Student: The target is Transcription elongation factor GreA/GreB C-terminal domain-containing protein, from Spirochaetales.

Its sequence is: MVANLHLRDYVRLNMEYNIRTFNSHDIKRIRGFLDLATDSKKGERYKSLVRLKNDLAYADIVLPEEMPGNVVTMNSRIRIDNASSKGTEEITLVFPQEADYNQGKVSLLAPLGAALLGCRQGDTVTYIAPGGEVMVKIMEILYQPEANGDFTA

The starting binder is: DPFKEAQKSFKEAKKAFNKMSLEQLKAAKAYYKGASDYYDDLLDEGKLSKKDAMLTYLLMSLAVDLQAILYEKIEEKEEQ

A model of the two together, with the target as the first chain:
Amino acid sequence: MVANLHLRDYVRLNMEYNIRTFNSHDIKRIRGFLDLATDSKKGERYKSLVRLKNDLAYADIVLPEEMPGNVVTMNSRIRIDNASSKGTEEITLVFPQEADYNQGKVSLLAPLGAALLGCRQGDTVTYIAPGGEVMVKIMEILYQPEANGDFTA
Amino acid sequence: DPFKEAQKSFKEAKKAFNKMSLEQLKAAKAYYKGASDYYDDLLDEGKLSKKDAMLTYLLMSLAVDLQAILYEKIEEKEEQ
Repeated sequence: MVANLHLRDYVRLNMEYNIRTFNSHDIKRIRGFLDLATDSKKGERYKSLVRLKNDLAYADIVLPEEMPGNVVTMNSRIRIDNASSKGTEEITLVFPQEADYNQGKVSLLAPLGAALLGCRQGDTVTYIAPGGEVMVKIMEILYQPEANGDFTA
Repeated sequence: DPFKEAQKSFKEAKKAFNKMSLEQLKAAKAYYKGASDYYDDLLDEGKLSKKDAMLTYLLMSLAVDLQAILYEKIEEKEEQ
């Protein structure tokens, strides 16, 4: 067990997976949604969700008031660069109830949302879009609730 | 515009869930699980046009979100 844990940590550090950070207030709700959304799912489009669920085992769990300002959290608004598109876009990472793809409100259960949650500004992540795998760079966190004392997510 | 209609249907579904019994919520959750599985299979077949694949991908994602919404509503009723 210990050997497997150390091996998994080495792989994460050496394979472009970053250790994610979550606030302690949201973690139970996030875990519940991930357990639901990954149950019996095997398709390539669920890869980001499965990866996010697996990353929870090694994540840094911090108090909301201790959240680093450069982490993508629930209800964060961020600017991203999709390597396969022309330029940048702004999205807000939301819980499922608030999903609105016309307004750029992307659910944590969408492949893109699952790839971004808990990652840091400057990170590059990947997800499976309809046309295949897409690389996305987190350019800027425009608003993070924790940095502004907003814990109503 | 089918993308706009998908988002409208999502909003209407959420509104309808507020009026459902526990048994209706459970049935709805099973329905949207089947829907997301169906859309995933359709995408795996690889025969959709680019526009149809994008729409199907959105529908799958919204169906997963509806399952999560129903999951929480079911838990709320079971706690009461």

Tutor: Every structure and effect on binding here is a computational prediction, not a measurement.

Student: The first design puts lysine in place of the binder's Asp44, in helix 2, and glutamate in place of Tyr57, in helix 3. Asp44 forms a salt bridge with target Arg45. Tyr57 lies against target Arg45, Pro111, Ala129 and Pro130 and hydrogen-bonds to the backbone of Ile128. What happens?

Tutor: It ranks far lower, so the starting binder remains the working design. Glu57 pairs with target Arg45 and still meets Pro130, but loses the tyrosine's other contacts. Lys44 only grazes target Lys42, and binder positions 40 and 44 both lose their salt bridges to Arg45. Removing the ring and putting a positive charge near an arginine may both contribute.

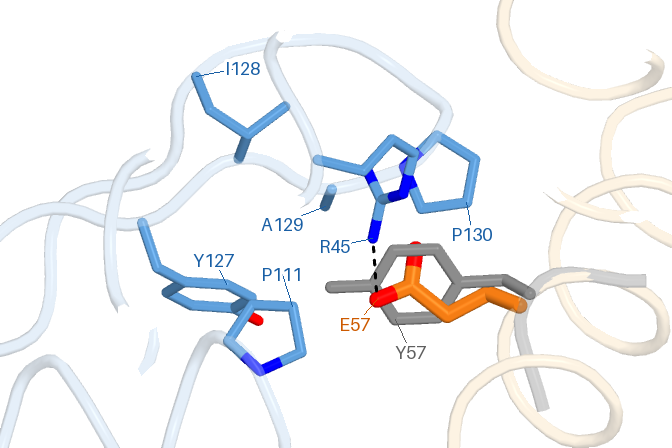
Glutamate in place of Tyr57 near target Arg45, Ile128 and Pro130, with the old side chain gray, the new one orange and target residues blue. These views use one predicted model apiece and draw its polar contacts as dashes; only those that persist from model to model count as bonds in the text.

Student: What about asparagine in place of Lys51 and tryptophan in place of Tyr71, both in helix 3? Lys51 has no stable contact with the target, while Tyr71 rests on target Phe33 and Leu36.

Tutor: The modelled interface improves, and both substitutions are carried forward. Trp71 keeps those partners and adds target Gly32, while Asn51 stays out of contact. The larger ring probably covers this nonpolar face of the target helix better, though its effect is not isolated.

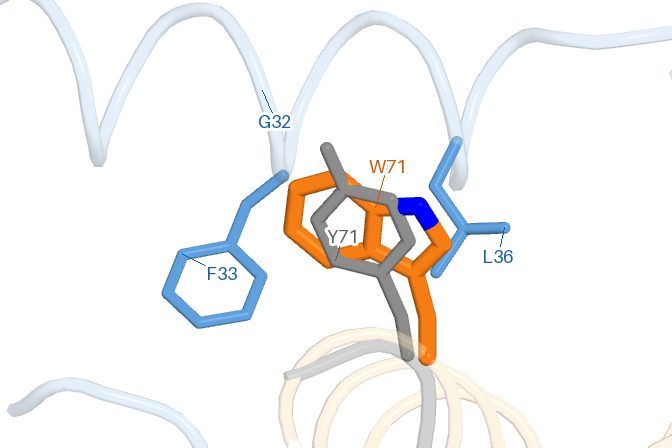
Tryptophan in place of Tyr71, beside target Gly32, Phe33 and Leu36.

Student: Next come alanine in place of Tyr38, in helix 2, and glutamate in place of Lys50, in helix 3. Neither original residue consistently touches the target.

Tutor: This ranks higher and becomes the working design. Neither new residue settles against the target either, so the contacts do not explain the gain.

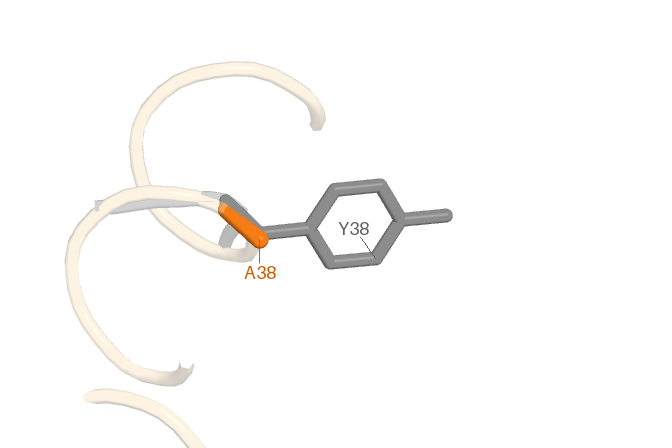
Alanine in place of Tyr38, with no target residue near enough to be drawn.

Student: Binder Ser61, in helix 3, just brushes target Pro111. How does leucine in place of Ser61 fare?

Tutor: It is predicted to be helpful and joins the working design. Leu61 nestles against target Tyr101 and Ala110, suggesting that it fills a nonpolar space too large for serine. Elsewhere, backbone hydrogen bonds appear between binder Phe3 and target Asn102, and between binder Ser36 and target Lys41, although binder Tyr57 and Met60 each give up some packing.

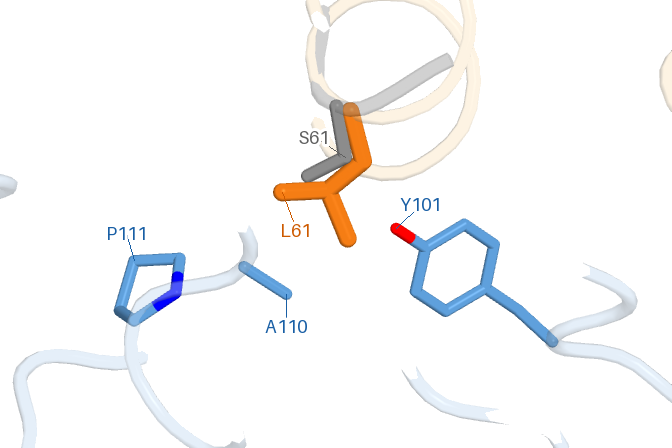
Leucine in place of Ser61, among target Tyr101, Ala110 and Pro111.

Student: And leucine in place of Phe10, the helix 1 residue that sits against target Ala99?

Tutor: The modelled interface deteriorates, so phenylalanine stays. Leu10 finds no lasting contact. Binder Gln7 trades its hydrogen bond to the target's Ala99 backbone for one to Asp100, and binder Phe3 loses its bond. Being hydrophobic seems insufficient here without the ring's reach and shape.

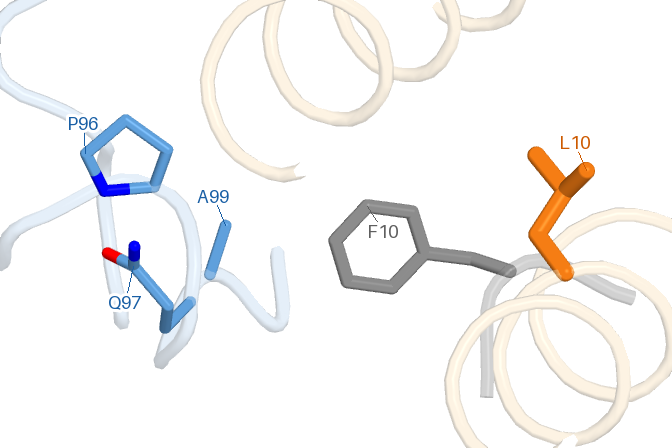
Leucine in place of Phe10, near target Pro96, Gln97 and Ala99.

Student: Consider asparagine in place of Gln7, in helix 1, with tyrosine in place of Ala53, in helix 3. Gln7 hydrogen-bonds to the target backbone at Ala99 and Tyr101 and leans on Asp100. Ala53 hardly reaches target Pro130.

Tutor: The pair ranks lower and is dropped. Tyr53 does pack against Pro130, but Asn7 only skims target Asp100 and Asn102, and binder Phe3 and Ser36 lose their hydrogen bonds. Asparagine carries the same amide as glutamine on a shorter arm, probably too short to reach the target backbone. The tyrosine may also contribute.

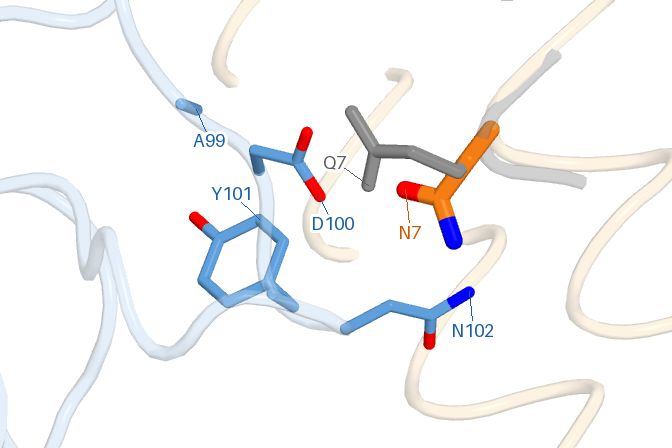
Asparagine in place of Gln7, alongside target Ala99, Asp100, Tyr101 and Asn102.

Student: What comes of aspartate in place of Tyr57 and valine in place of Trp71? Tyr57 now contacts target Arg45, Pro130 and the Ile128 backbone, while Trp71 covers target Gly32, Phe33 and Leu36.

Tutor: The modelled interface deteriorates sharply, and both rings stay. The binder cannot be placed reliably, so there are no new contacts to read. Stripping broad packing surfaces from two separate parts of helix 3 is a plausible cause.

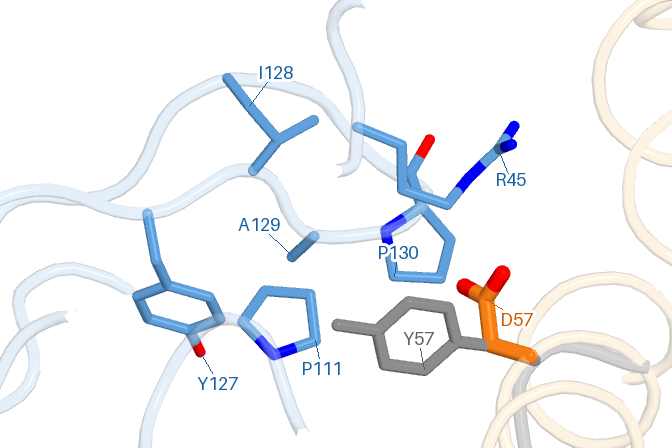
Aspartate in place of Tyr57, overlaid on the earlier design's pose near target Arg45, Ile128 and Pro130.

Student: Another design combines leucine in place of Phe10 with lysine in place of Val64. Phe10 touches target Ala99, and Val64, in helix 3, touches target Leu109.

Tutor: It ranks far lower, with no dependable binding arrangement, and is set aside. Leu10 alone carries a smaller penalty, so the lysine appears to add harm, perhaps by forcing a charge against the hydrophobic Leu109.

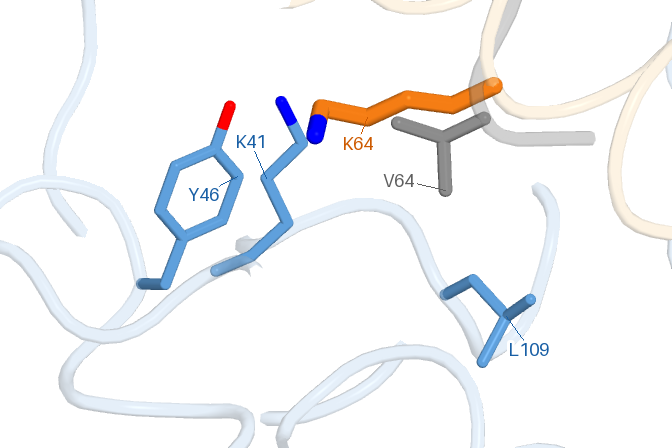
Lysine in place of Val64, overlaid on the earlier design's pose near target Lys41, Tyr46 and Leu109.

Student: How about valine in place of Leu43, in helix 2, and phenylalanine in place of Leu62, in helix 3? Those leucines lie against target Arg45 and Tyr101, respectively.

Tutor: Together they are predicted to be harmful, so both leucines remain. Each new residue keeps its partner, and Val43 adds target Pro130. However, binder Asp40 loses a salt bridge to target Lys41, and the backbone hydrogen bonds involving binder Phe3 and Ser36 disappear. The altered shapes may shift how the binder sits, but neither can be singled out.

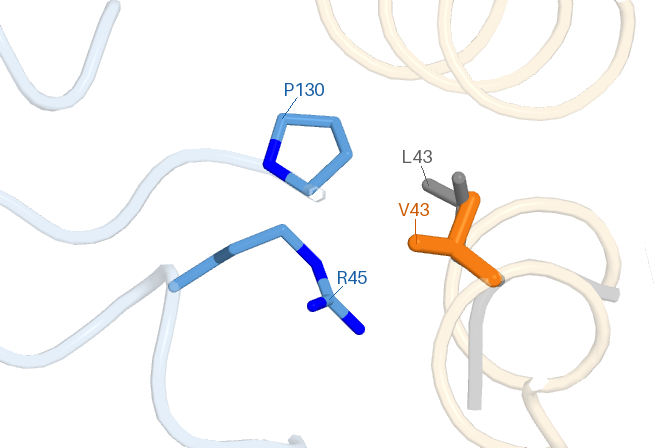
Valine in place of Leu43, next to target Arg45 and Pro130.

Student: Now take lysine in place of Asp37 and leucine in place of Ala68. Asp37, in helix 2, forms a salt bridge with target Lys41. Ala68, in helix 3, fits against target Phe33 and Pro96.

Tutor: This ranks much lower and is not kept. Its placement is too uncertain to show contacts. Lys37 could repel target Lys41, and leucine could overcrowd a space that suits alanine.

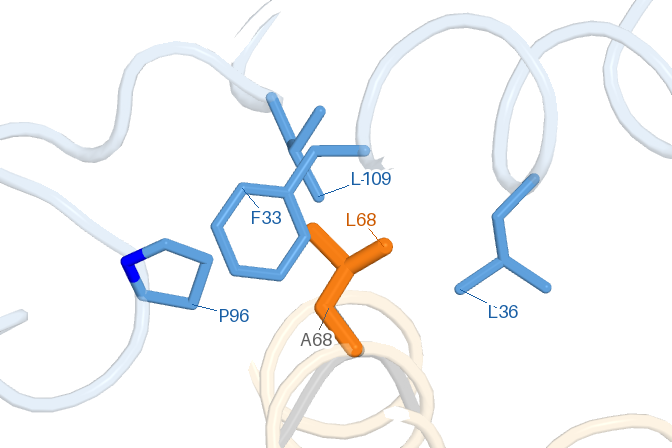
Leucine in place of Ala68, overlaid on the earlier design's pose near target Phe33, Leu36 and Pro96.

Student: What does leucine in place of Tyr57 do alone, at the spot touching target Arg45, Pro130 and the Ile128 backbone?

Tutor: It is predicted to be very harmful, and no convincing complex emerges. Tyrosine stays, and here the effect belongs to this position alone. Leucine, like the acidic replacements, lacks the flat ring tipped with a hydroxyl, which probably lets tyrosine pack and hydrogen-bond at once.

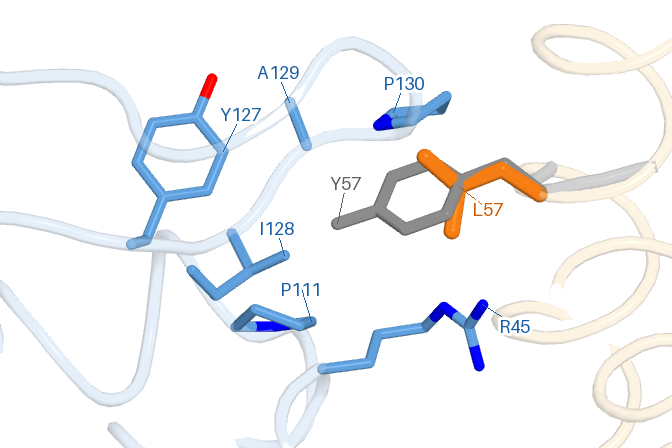
Leucine in place of Tyr57, overlaid on the earlier design's pose near target Arg45, Ile128 and Pro130.

Student: In helix 1, what about asparagine in place of Lys4 and lysine in place of Phe10? Lys4 grazes target Asn102, and Phe10 rests on target Ala99.

Tutor: The design ranks far lower and is discarded. Asn4 hydrogen-bonds to target Asn102, and Lys10 to the target backbone at Pro96 and Ala99, but binder Phe3, Gln7 and Ser36 lose hydrogen bonding. The new polar contacts apparently cannot make up for those losses and the missing ring, which fits the result for leucine at position 10.

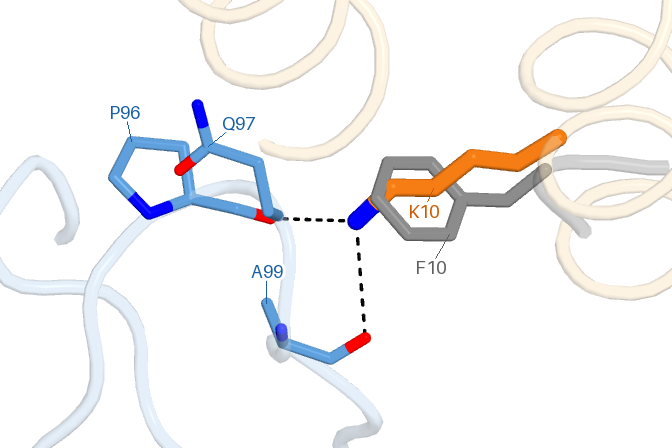
Lysine in place of Phe10, near target Pro96, Gln97 and Ala99.

Student: Then there is phenylalanine in place of Leu61, with aspartate in place of Trp71. Leu61 meets target Tyr101 and Ala110, and Trp71 spans target Gly32, Phe33 and Leu36.

Tutor: The modelled interface deteriorates severely, leaving no trustworthy pose, and the working design stands. Aspartate is probably a poor match for that nonpolar patch, and phenylalanine may be too bulky at 61. Their shares cannot be separated.

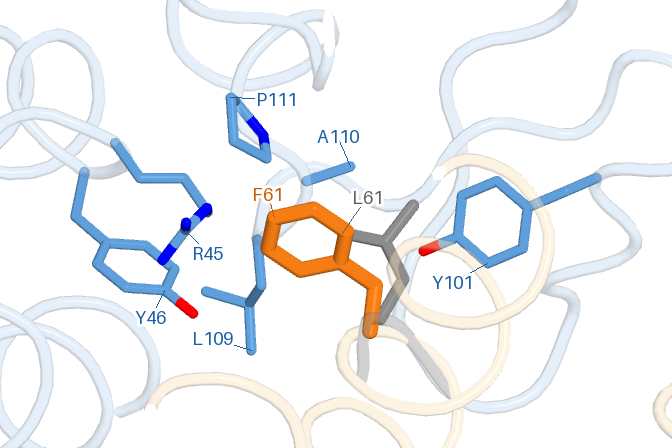
Phenylalanine in place of Leu61, overlaid on the earlier design's pose near target Tyr101, Ala110 and Pro111.

Student: Binder Asp65, in helix 3, touches target Pro96 and hydrogen-bonds to Tyr101 and Ser107. What follows from tyrosine in place of Asp65?

Tutor: That substitution alone ranks far lower, so aspartate is retained. The prediction settles on no reliable pose. A compact carboxylate can accept hydrogen bonds from both target residues, whereas a large ring likely neither fits nor reproduces those bonds.

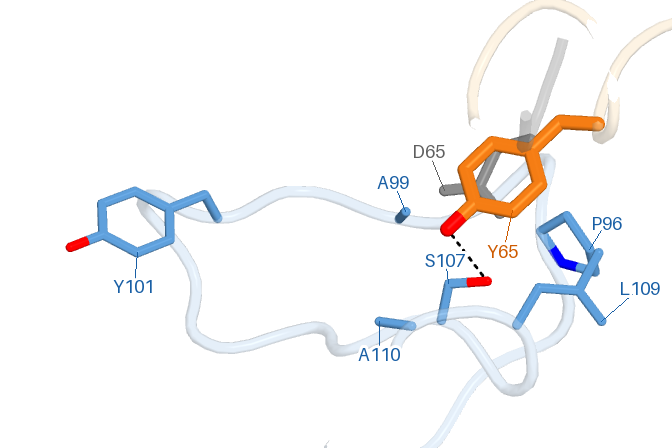
Tyrosine in place of Asp65, among target Pro96, Tyr101 and Ser107.

Student: And asparagine in place of Ser36, with isoleucine in place of Leu62? Ser36, in helix 2, hydrogen-bonds to target Lys41, while Leu62 lies on target Tyr101.

Tutor: The pair is predicted to be harmless, but offers no clear gain and is not adopted. Asn36 bonds to target Tyr46 instead, and Ile62 only brushes Tyr101. Contacts gained elsewhere, such as binder Tyr57 against target Ala129, may offset the losses.

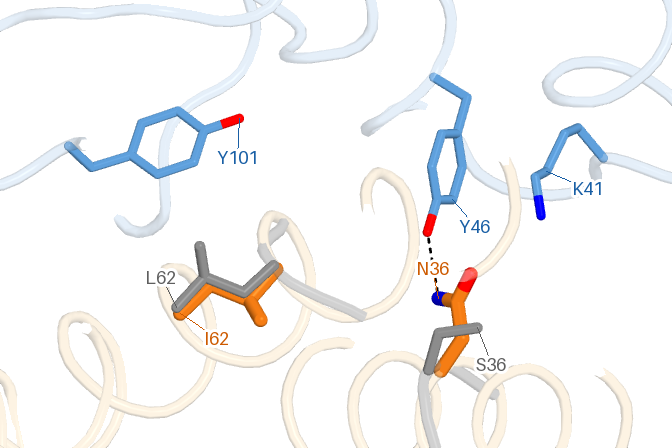
Asparagine in place of Ser36 and isoleucine in place of Leu62, with target Lys41, Tyr46 and Tyr101.

Student: What about glycine in place of Ala68, which sits against target Phe33 and Pro96?

Tutor: It ranks about the same, and alanine stays. Gly68 makes only glancing contact with target Phe33, Leu36 and Leu109. The methyl group seems dispensable, so smallness may matter more here than packing.

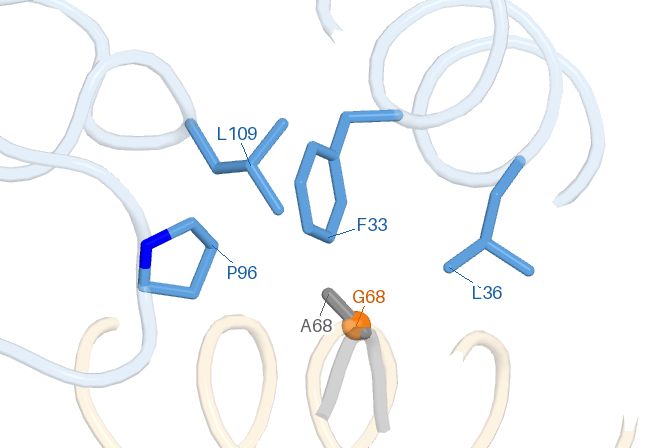
Glycine in place of Ala68, near target Phe33, Leu36, Pro96 and Leu109.

Student: Next are isoleucine in place of Leu61 and glutamate in place of Asp65. Leu61 contacts target Tyr101 and Ala110, and Asp65 contacts target Pro96, Tyr101 and Ser107.

Tutor: The modelled interface deteriorates, so neither is carried forward. Ile61 keeps target Ala110 but exchanges Tyr101 for Pro111. Glu65 preserves the hydrogen bonds and packs more widely, while binder Phe3 and Ser36 lose their bonds. Different branching or extra length may nudge the binder out of position, even with similar chemistry.

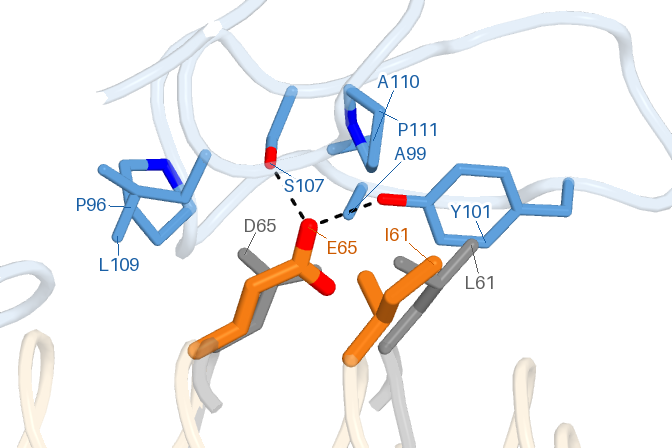
Glutamate in place of Asp65 and isoleucine in place of Leu61, with target Pro96, Tyr101, Ser107 and Ala110.

Student: How does glutamate in place of Asp37 fare, at the salt bridge with target Lys41?

Tutor: The ranking is essentially unchanged, and the working design keeps aspartate. Glu37 scarcely reaches Lys41, so that salt bridge appears nonessential, at least while the negative charge remains.

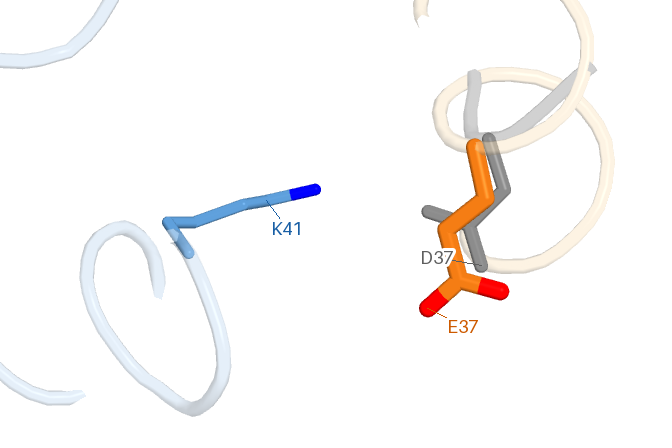
Glutamate in place of Asp37, beside target Lys41.

Student: What happens with arginine in place of Val64 and glutamate in place of Ala68? Val64 meets target Leu109, and Ala68 meets target Phe33 and Pro96.

Tutor: They are predicted to be strongly harmful together and are not kept. No credible pose results. Both put long, charged side chains against nonpolar surface, probably causing crowding and a cost for shedding water.

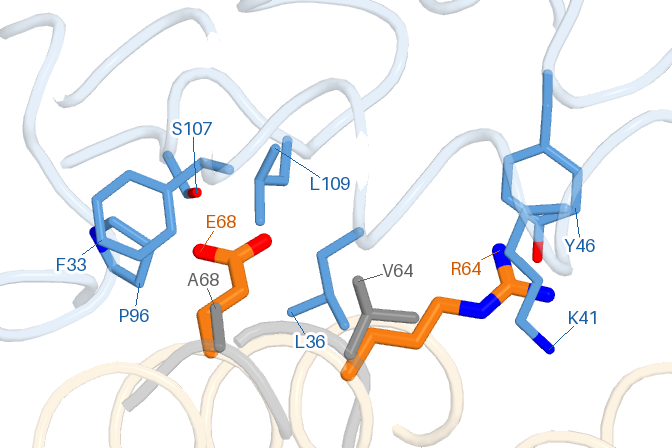
Glutamate in place of Ala68 and arginine in place of Val64, overlaid on the earlier design's pose near target Phe33, Pro96 and Leu109.

Student: Which design is best overall?

Tutor: The working design carrying Ala38, Glu50, Asn51, Leu61 and Trp71. It ranks far higher than the start, and its interface is predicted with confidence.

Its sequence is: DPFKEAQKSFKEAKKAFNKMSLEQLKAAKAYYKGASDAYDDLLDEGKLSENDAMLTYLLMLLAVDLQAILWEKIEEKEEQ

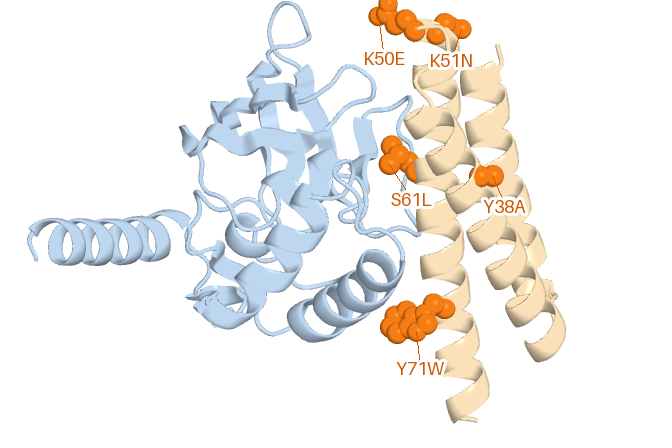
The whole final complex, with the target pale blue, the binder pale orange and side chains that differ from the start as orange spheres.

Student: So what does this target want from a binder?

Tutor: The predictions favor a closely fitted, largely nonpolar face on helix 3. That means tyrosine at 57 against target Arg45 and Pro130, leucine at 61 against target Tyr101 and Ala110, and probably tryptophan at 71 over target Phe33 and Leu36. Between them, they favor a compact hydrophobic residue at 64, alanine or glycine at 68, and aspartate at 65 to hydrogen-bond with target Tyr101 and Ser107.

On helix 1, they favor phenylalanine at 10 and probably glutamine at 7, both meeting the target loop around Ala99. On helix 2, the best design sets acidic residues opposite target Lys41 and Arg45. Binder positions 36, 37 and 62 tolerate some similar replacements.

The clearest things to avoid are losing the rings at 10 and 57 and putting a large ring at 65. With less certainty, because the substitutions come in pairs, the predictions also disfavor positive charge at 37 or 44, charge at 64 or 71, and large side chains at 68.